# Edits to a nanobody modelled against a DNA-binding protein

The starting design is a 122-residue nanobody (VHH) that sits against the helices and adjoining loops of a DNA-binding protein, or possibly one domain of it. All structures here are computed, and every effect on binding is a model's estimate rather than a measurement.

Target sequence: MAGSVFIRAEELAQELGISKQLAYKMIHKWNDELKKKGFTTVAGRVSRKYYQEQVYGLADRKED

Starting nanobody sequence: QVQLVESGGGSVQAGGSLRLSCAASGSIGYIISMGWYRQAPGKQRELVAAILGYYKEDYADFVKGRFTISRDNAKNTVYLQMNSLKPEDTAVYYCKATILTSEETVELESYWGQGTQVTVSS

Backbone model:
């Protein structure tokens, strides 16, 4: 079972080339979305898989 | 306001190489990622390779070792060097850019190129 790795704001900022403040905003927004979907979240970091879905669109759905 | 223009596609024999280019133009805000996706007839569009920010590279398992993505930040251009091509690589290759359109509300917007055909003959 390949587990998702959480990414913290500092690393997210470095990967995307954005400010740490903006990275915290992204993490907060994405964790709120995940909570609404029933996932457990950890403050200050977000699932790397979810972050990749938002940025790459890796999880394309078959349905509309 | 952003346009992506792909080039470099074409036909090659199995074992051959192609280099794809994708240049972003227009009112370019902050591009947080650029990448390549492909779609063969009857199949779903799938990630091939992407660059996050300026340097973080990610590759799909099926192309690891054969393709190399790179970015020229001065030209807002991303490249895909495709080596050791196989007939299974035949597809339309699309460039995608994800752009941060609002820092206040964390809005991301994606733009796609029109696609470039890659055909690999056995």
């Amino acid at each position: 079972m390949a587990g998702s790795v959480f990414i913290r704001a500092e690393e997210l900022a470095q990967e995307l080339g954005i400010s740490k403040q903006l990275a915290y905003k992204m993490i907060h927004k994405w964790n709120d979305e995940l909570k609404k979907k029933g996932f457990t979240t950890v403050a200050g970091r977000v699932s790397r898989k979810y972050y990749q879905e938002q940025v790459y669109g890796l999880a394309d759905r078959k349905e509309d | 306001q952003v346009q992506l223009v792909e080039s470099g596609g074409g036909s090659v024999q199995a074992g051959g190489s192609l280099r794809l280019s994708c240049a972003a133009s227009g009112s370019i805000g902050y591009i947080i990622s650029m990448g390549w996706y492909r779609q063969a007839p009857g199949k779903q569009r799938e990630l091939v390779a992407a660059i996050l920010g300026y340097y973080k590279e990610d590759y799909a398992d099926f192309v690891k070792g054969r393709f190399t993505i790179s970015r020229d930040n001065a030209k807002n251009t991303v490249y895909l060097q495709m080596n050791s091509l196989k007939p299974e690589d035949t597809a339309v290759y699309y460039c995608k850019a994800t752009i941060l359109t609002s820092e206040e509300t964390v809005e991301l917007e994606s733009y796609w190129g029109q696609g470039t055909q890659v055909t690999v003959s056995s």

Residues are numbered sequentially along each chain, not by an antibody scheme. CDR1 lies across the target's L16, G17, I18 and V55, while CDR2 meets its E15, G17, V55 and Y56. CDR3 rests on the helix bearing L22, K25, M26 and K29. The nanobody's S33, T98 and framework Y37 hydrogen-bond to the target backbone at V55 and Y56. Each variant is built on, and compared with, the running best, which is initially this design.

## Variant 1: A50F

The nanobody's A50, in CDR2, lies against the target's Y56. With phenylalanine here, predicted binding is essentially unchanged, and the edit is not kept. F50 also touches Y56, but the framework's Y37 loses its hydrogen bond to that residue's backbone, which may offset any benefit from the larger ring.

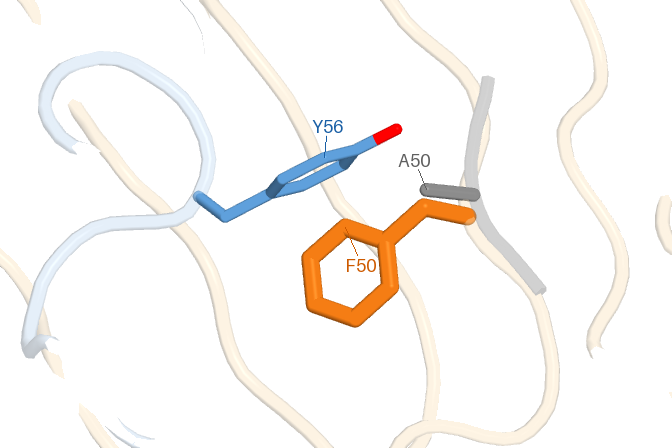
A50F beside the target's Y56, with the old side chain in gray, the new one in orange and target residues in blue. Each close-up shows one of several predicted models, with close polar atoms joined by dashes; a bond that most other predictions lack is treated as absent in the text.

## Variant 2: Y30W and I32Q

In CDR1, Y30 covers the target's L16, G17 and I18 and hydrogen-bonds to the backbone of L16 and G17, while I32 contacts L16 and V55. The variant is predicted to bind far more weakly and is discarded. The model finds no reliable placement for it. Losing the tyrosine hydroxyl or bringing a polar amide onto a nonpolar patch could each be responsible.

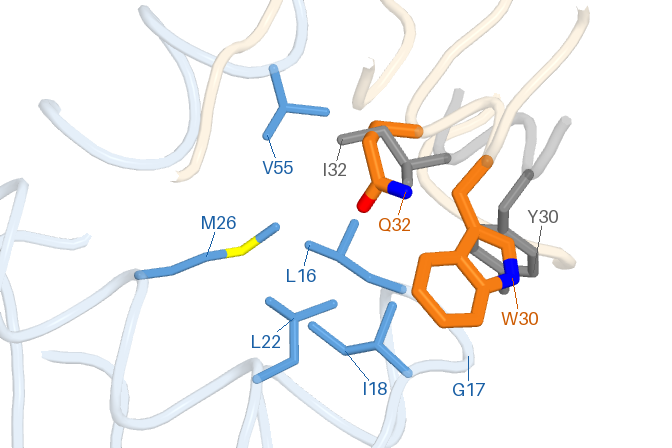
Y30W and I32Q, with target residues including L16, G17, I18 and V55.

## Variant 3: Y54E

Y54 of CDR2 rests on the target's G17. Replacing it with glutamate leaves the modelled interaction about as strong as before, so the starting design remains the running best. E54 makes no persistent contact with the target, suggesting that the ring contributes little.

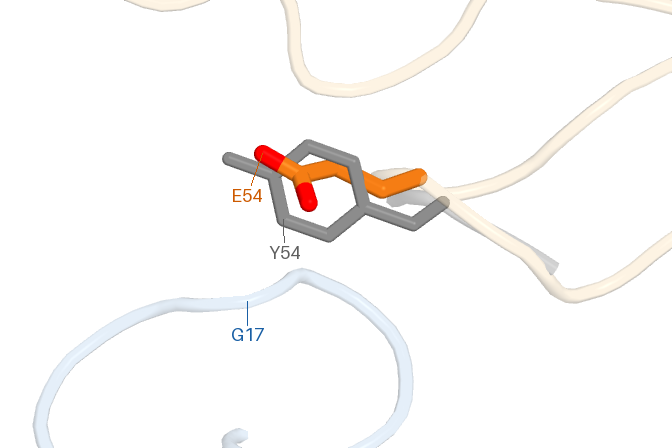
Y54E near the target's G17.

## Variant 4: L52W and V106L

L52 of CDR2 contacts the target's V55 and Y56. V106 of CDR3 lies against its K25, M26 and K29, with a backbone hydrogen bond to K29. The modelled interaction gets much weaker, and neither edit is kept. No dependable binding arrangement emerges. Both side chains grow, so crowding is plausible, though it cannot be assigned to either site.

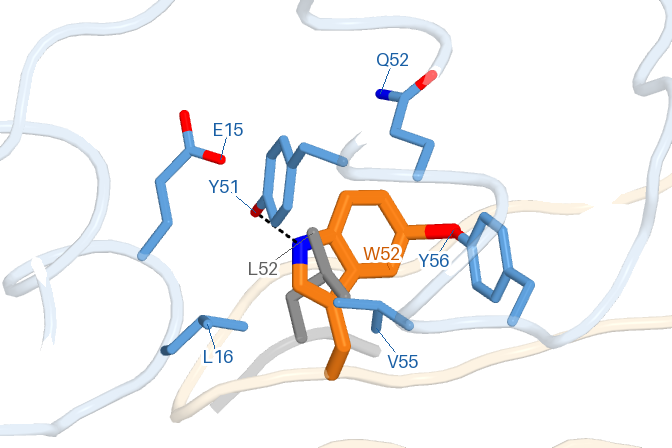
L52W, with target residues including E15, L16, V55 and Y56.

## Variant 5: Y55F and V106A

The nanobody's Y55, in CDR2, only grazes the target's Q14 and E15, whereas V106 sits against K25, M26 and K29. This variant is predicted to bind more tightly and becomes the running best, carrying both edits forward.

F55 has no lasting target contact. A106 still touches K25 and M26 and keeps the backbone hydrogen bond to K29. Elsewhere, the nanobody's K56 gains a salt bridge with the target's E15 while nearing the like-charged R48, and its E103 leaves L22. A smaller residue may let CDR3 settle against the helix, or CDR2 may benefit from the new ion pair; neither edit can be credited alone.

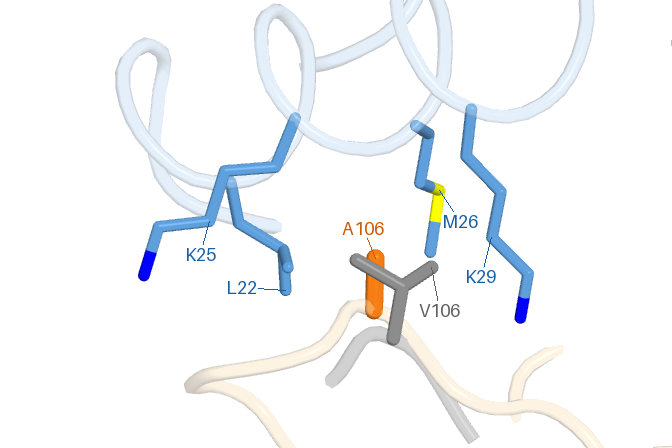
V106A beside the target's L22, K25, M26 and K29.

## Variant 6: I32L

I32 of CDR1 touches the target's L16 and V55. Changing it to its isomer leucine weakens the modelled interaction, and isoleucine stays. L32 keeps L16 but trades V55 for M26, and the salt bridge from the nanobody's K56 to E15 is lost, although S33 now touches V55. Hydrophobicity is nearly unchanged, so shape probably matters in this setting.

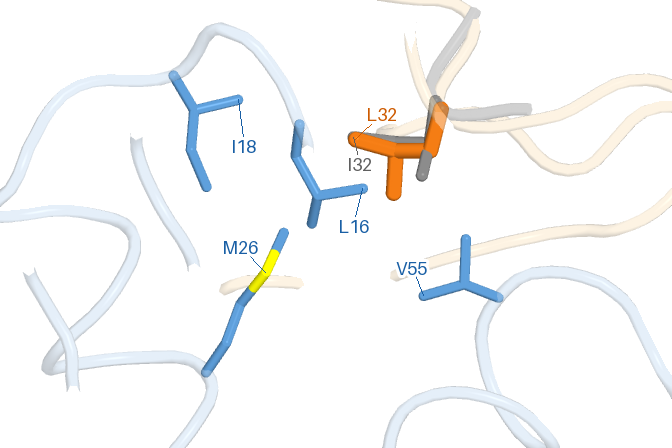
I32L among the target's L16, I18, M26 and V55.

## Variant 7: L100F

L100, in CDR3, contacts the target's L22. The phenylalanine variant is predicted to bind more weakly and is set aside. F100 reaches I18 and M26 as well as L22, and the nanobody's L108 picks up M26, but K56 loses its salt bridge to the target's E15. The ring may shift the nanobody enough to cost more than the added contact returns.

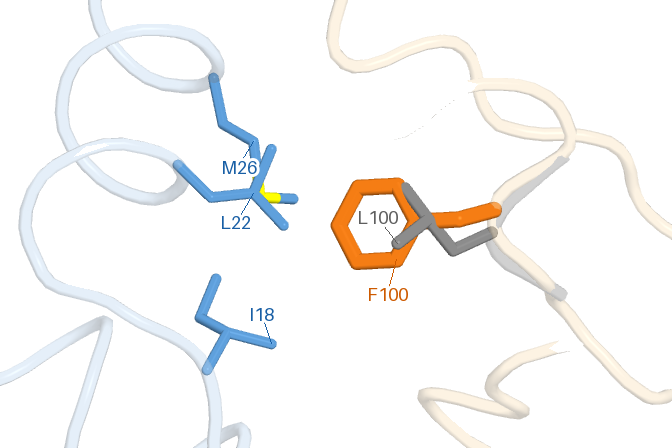
L100F with the target's I18, L22 and M26.

## Variant 8: S33V and D58R

S33 of CDR1 hydrogen-bonds to the backbone of the target's V55, and D58 of CDR2 now hydrogen-bonds to its Y56. Together the edits give weaker predicted binding, and both are dropped. V33 lies against V55 and Y56, and R58 against Y56, without the original hydrogen bonds. The nanobody's K96 gains a bond to the Y56 backbone, but its I32 loses L16 and V55. Either that displacement or the charge reversal could contribute.

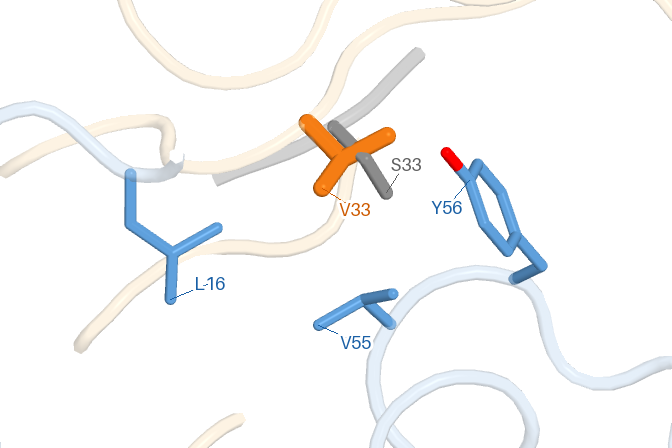
S33V with the target's L16, V55 and Y56.

## Variant 9: I32T and T98N

I32 contacts the target's L16 and V55, while T98 of CDR3 touches V55 and hydrogen-bonds to its backbone. The modelled interaction gets weaker, leaving the running best unchanged. T32 retains only L16, and N98 keeps the hydrogen bond without the packing. Thinner nonpolar cover over V55 is a likely cost, which new contacts from the nanobody's Y30 to G17 and L108 to M26 apparently do not repay.

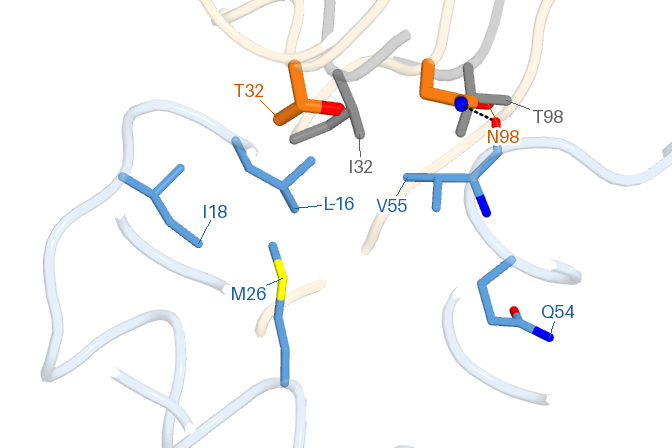
I32T and T98N, with target residues including L16, M26 and V55.

## Variant 10: A106S

A106 of CDR3 sits against the target's K25 and M26, its backbone bonded to K29. With serine, the nanobody is predicted to bind more weakly, so alanine is retained. The nanobody docks differently, placing S106 against the target's Q52. A hydroxyl may suit the nonpolar surface around M26 poorly, although the rearrangement makes a local explanation uncertain.

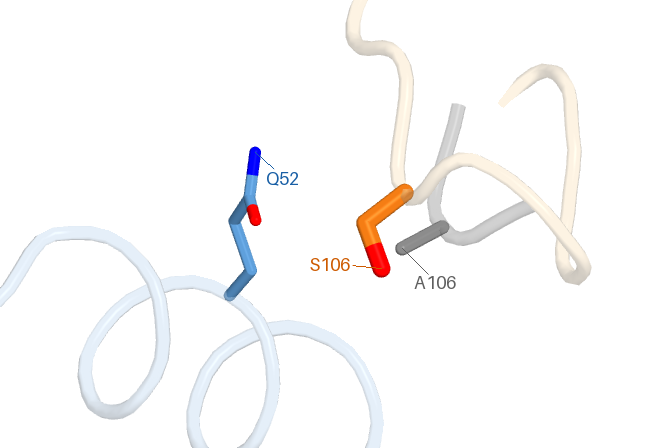
A106S and the target's Q52, with the old binder laid onto the new pose.

## Variant 11: I32T

Here threonine alone replaces I32, the CDR1 residue touching the target's L16 and V55. Predicted binding is weaker, and the edit is not adopted. T32 only brushes those residues. The nanobody's K56 loses its salt bridge with E15, while K96 gains a bond to the Y56 backbone and L108 reaches M26. Reduced nonpolar contact is a plausible cause, and this edit could account for the decline in variant 9 without T98N.

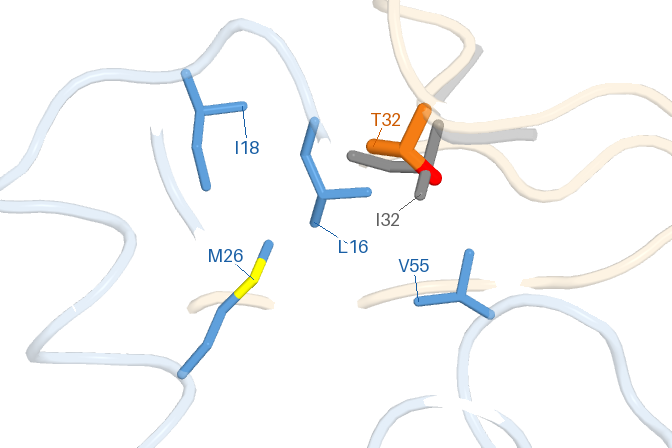
I32T among the target's L16, I18, M26 and V55.

## Variant 12: L52M and A106K

L52 of CDR2 lies on the target's V55 and Y56, and A106 of CDR3 on its K25 and M26. The pair is predicted to bind much more weakly and is discarded. The nanobody takes up another orientation, with M52 against L16, I18 and M26 and K106 in a salt bridge with the target's D60. A long, positive side chain would plausibly be unwelcome beside the target's K25 and K29, but the methionine may also contribute.

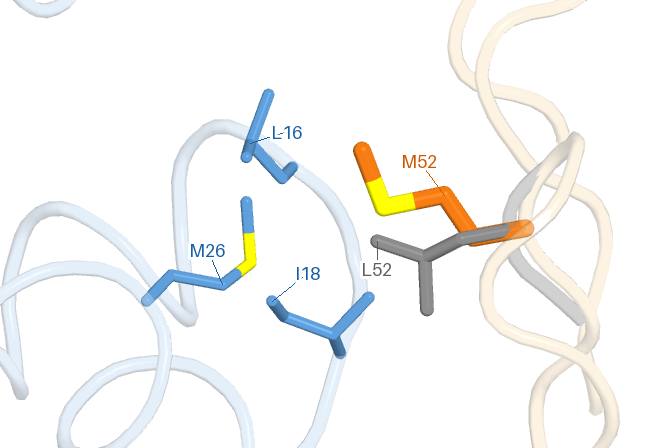
L52M with the target's L16, I18 and M26, the old binder laid onto the new pose.

## Variant 13: L52Y and D58N

Both edits fall in CDR2, where L52 contacts the target's V55 and Y56 and D58 hydrogen-bonds to Y56. The modelled interaction is about as strong as before, and the running best stands. Y52 and N58 both lie against Y56, and the nanobody's S33 gains contact with V55. Position 52 can apparently accept a ring, and neither the D58 hydrogen bond nor the K56 salt bridge to the target's E15, both lost here, seems indispensable.

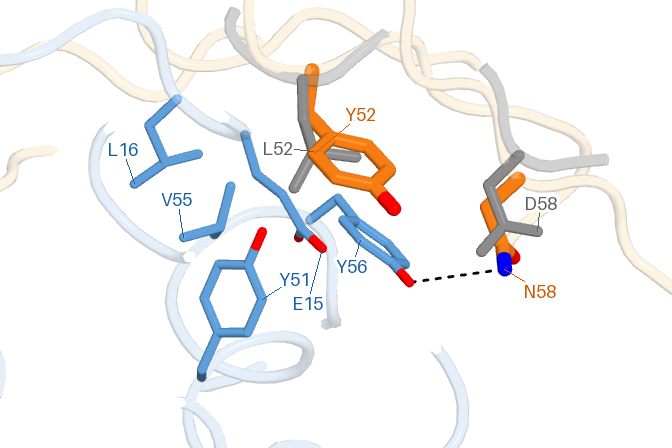
L52Y and D58N, with target residues including E15, V55 and Y56.

## Variant 14: S33L

S33 of CDR1 offers a hydrogen bond to the backbone of the target's V55. With leucine in its place, the modelled interaction gets stronger, and this variant becomes the running best.

L33 lies against V55 and Y56. The nanobody's K96 now hydrogen-bonds to the backbone of both and also touches Y56. Its I32 loses L16, and its K56 is no longer near the target's R48. Leucine probably adds nonpolar cover while K96 takes over serine's polar role. Valine touched the same residues in variant 8, but differs in shape and came with D58R.

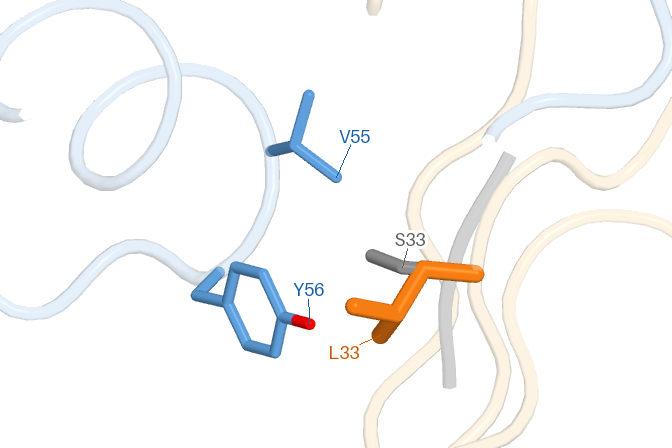
S33L against the target's V55 and Y56.

## Variant 15: E103R

In the running best, E103 of CDR3 touches the target's L22 and makes a backbone hydrogen bond to K25. Reversing its charge gives weaker predicted binding, and glutamate stays. The nanobody sits differently, with R103 against the target's Y56. Repulsion from the lysine-bearing helix is conceivable, but the contacts do not establish a cause.

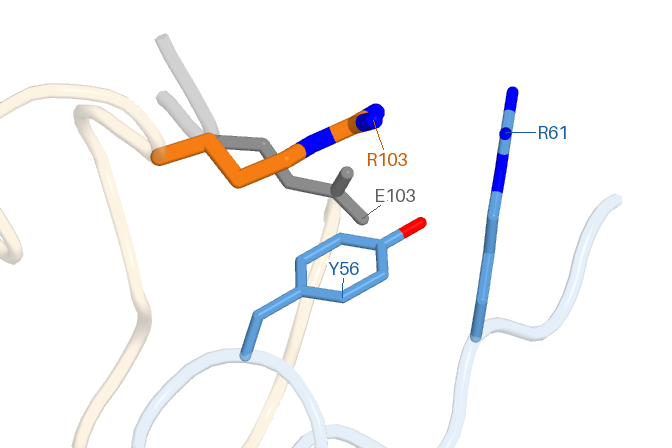
E103R with the target's Y56 and R61, the old binder laid onto the new pose.

## Variant 16: L33P

L33 of CDR1 covers the target's V55 and Y56. The proline variant is predicted to bind far more weakly, so leucine is retained. P33 touches only V55. The nanobody's K96 loses its packing with Y56 and its bond to the V55 backbone, I32 shifts from V55 to L16, and A50 meets Y56. Proline has less reach, lacks a backbone NH and restricts the chain, so it probably disturbs the surrounding arrangement.

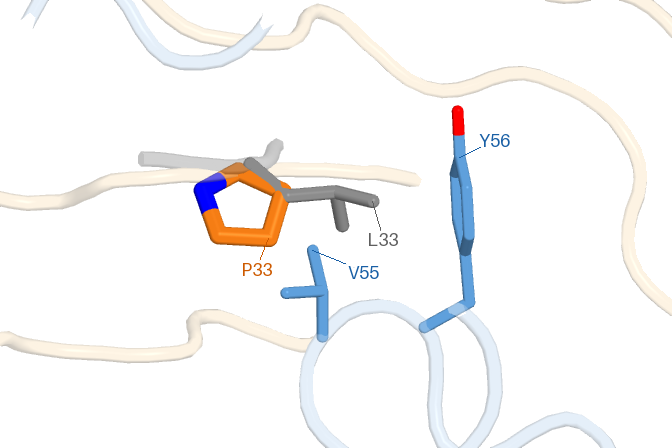
L33P beside the target's V55 and Y56.

## Variant 17: E57L

E57 of CDR2 has no consistent contact with the target. Leucine makes no appreciable difference to predicted binding and is not carried forward. L57 likewise stays clear of the target, so its nonpolar surface presumably has nothing to cover.

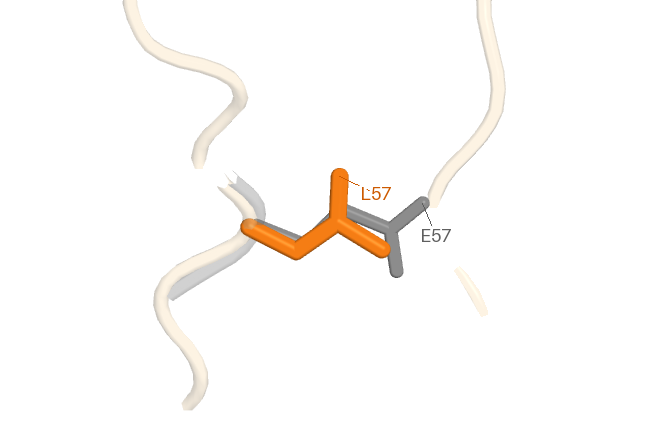
E57L, with no target residue close enough to be drawn.

## Variant 18: L52A and G53N

In CDR2, L52 now contacts the target's E15, L16 and Y56, while G53 skims E15 and L16. The modelled interaction gets weaker, and both edits are dropped. A52 reaches only L16, and N53 lightly touches L16 and G17. The nanobody's L47 and K96 lose their packing with Y56, though A50 gains some, and Y30 loses its bond to the L16 backbone. Less cover over Y56 may explain this, as may the loss of glycine's flexibility.

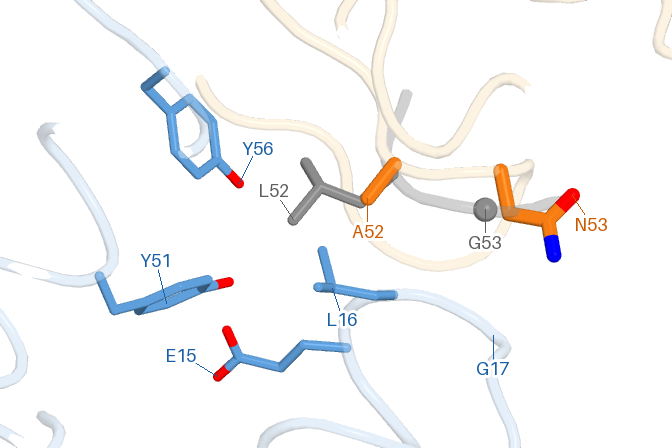
L52A and G53N, with target residues including E15, L16, G17 and Y56.

## Variant 19: I32A and E103R

I32 of CDR1 now touches only the target's V55, and E103 of CDR3 contacts L22 and bonds through its backbone to K25. Predicted binding stays about level, and the running best is unchanged. A32 just grazes L16, R103 remains on L22, and the nanobody's L108 gains the target's M26 and W30.

E103R alone weakened the modelled interaction, so its effect depends on context. The smaller residue at 32 may give CDR3 room to adjust, and L33 may make isoleucine less necessary than before.

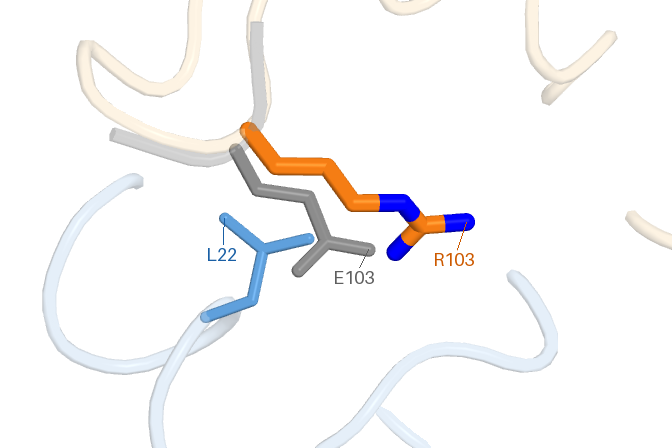
E103R beside the target's L22.

## The resulting design

The overall best is variant 14, which carries S33L, Y55F and V106A. It is predicted to bind far more tightly than the starting design, with moderate confidence in the modelled interface.

Final nanobody sequence: QVQLVESGGGSVQAGGSLRLSCAASGSIGYIILMGWYRQAPGKQRELVAAILGYFKEDYADFVKGRFTISRDNAKNTVYLQMNSLKPEDTAVYYCKATILTSEETAELESYWGQGTQVTVSS

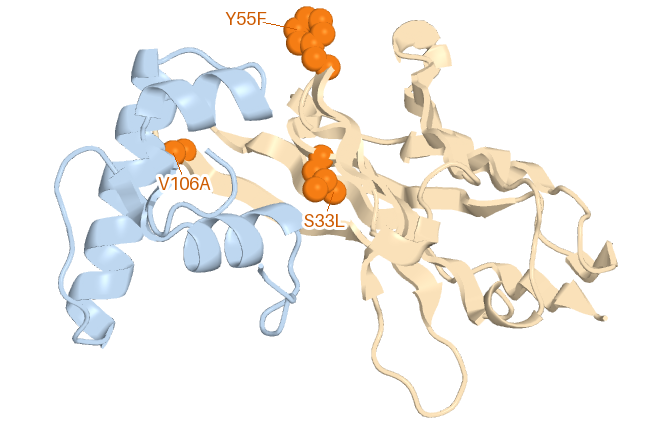
The whole final complex, with the target in pale blue, the binder in pale orange and side chains that differ from the start as orange spheres.

## What the predictions favor against this target

The predictions favor nonpolar cover over the target's V55 and Y56, combined with hydrogen bonds to their backbone. In the nanobody, L33, I32, L47 and L52 supply the cover, and Y37, K96 and T98 supply the bonds. Leucine at 33 has the most direct support. Isoleucine at 32 is preferred to leucine or threonine when 33 is serine, and position 52 accepts leucine or, alongside D58N, tyrosine.

Around this core, the favored design uses Y30 to bond to the target backbone at L16 and G17, L100 to meet L22, and a small, nonpolar A106 against K25 and M26. Its K56 and E107 pair with the target's E15 and K29, although the former bridge can be lost without a predicted penalty. The edits at nanobody positions 50, 54 and 57 bring no predicted gain.

The predictions disfavor proline at 33, phenylalanine at 100, serine at 106 and, on its own, arginine at 103. Larger residues at 106, tryptophan at 30, and tryptophan, methionine or alanine at 52 also warrant caution, though they appear only in paired edits. Added contact seems to help only when the rest of the nanobody stays well seated.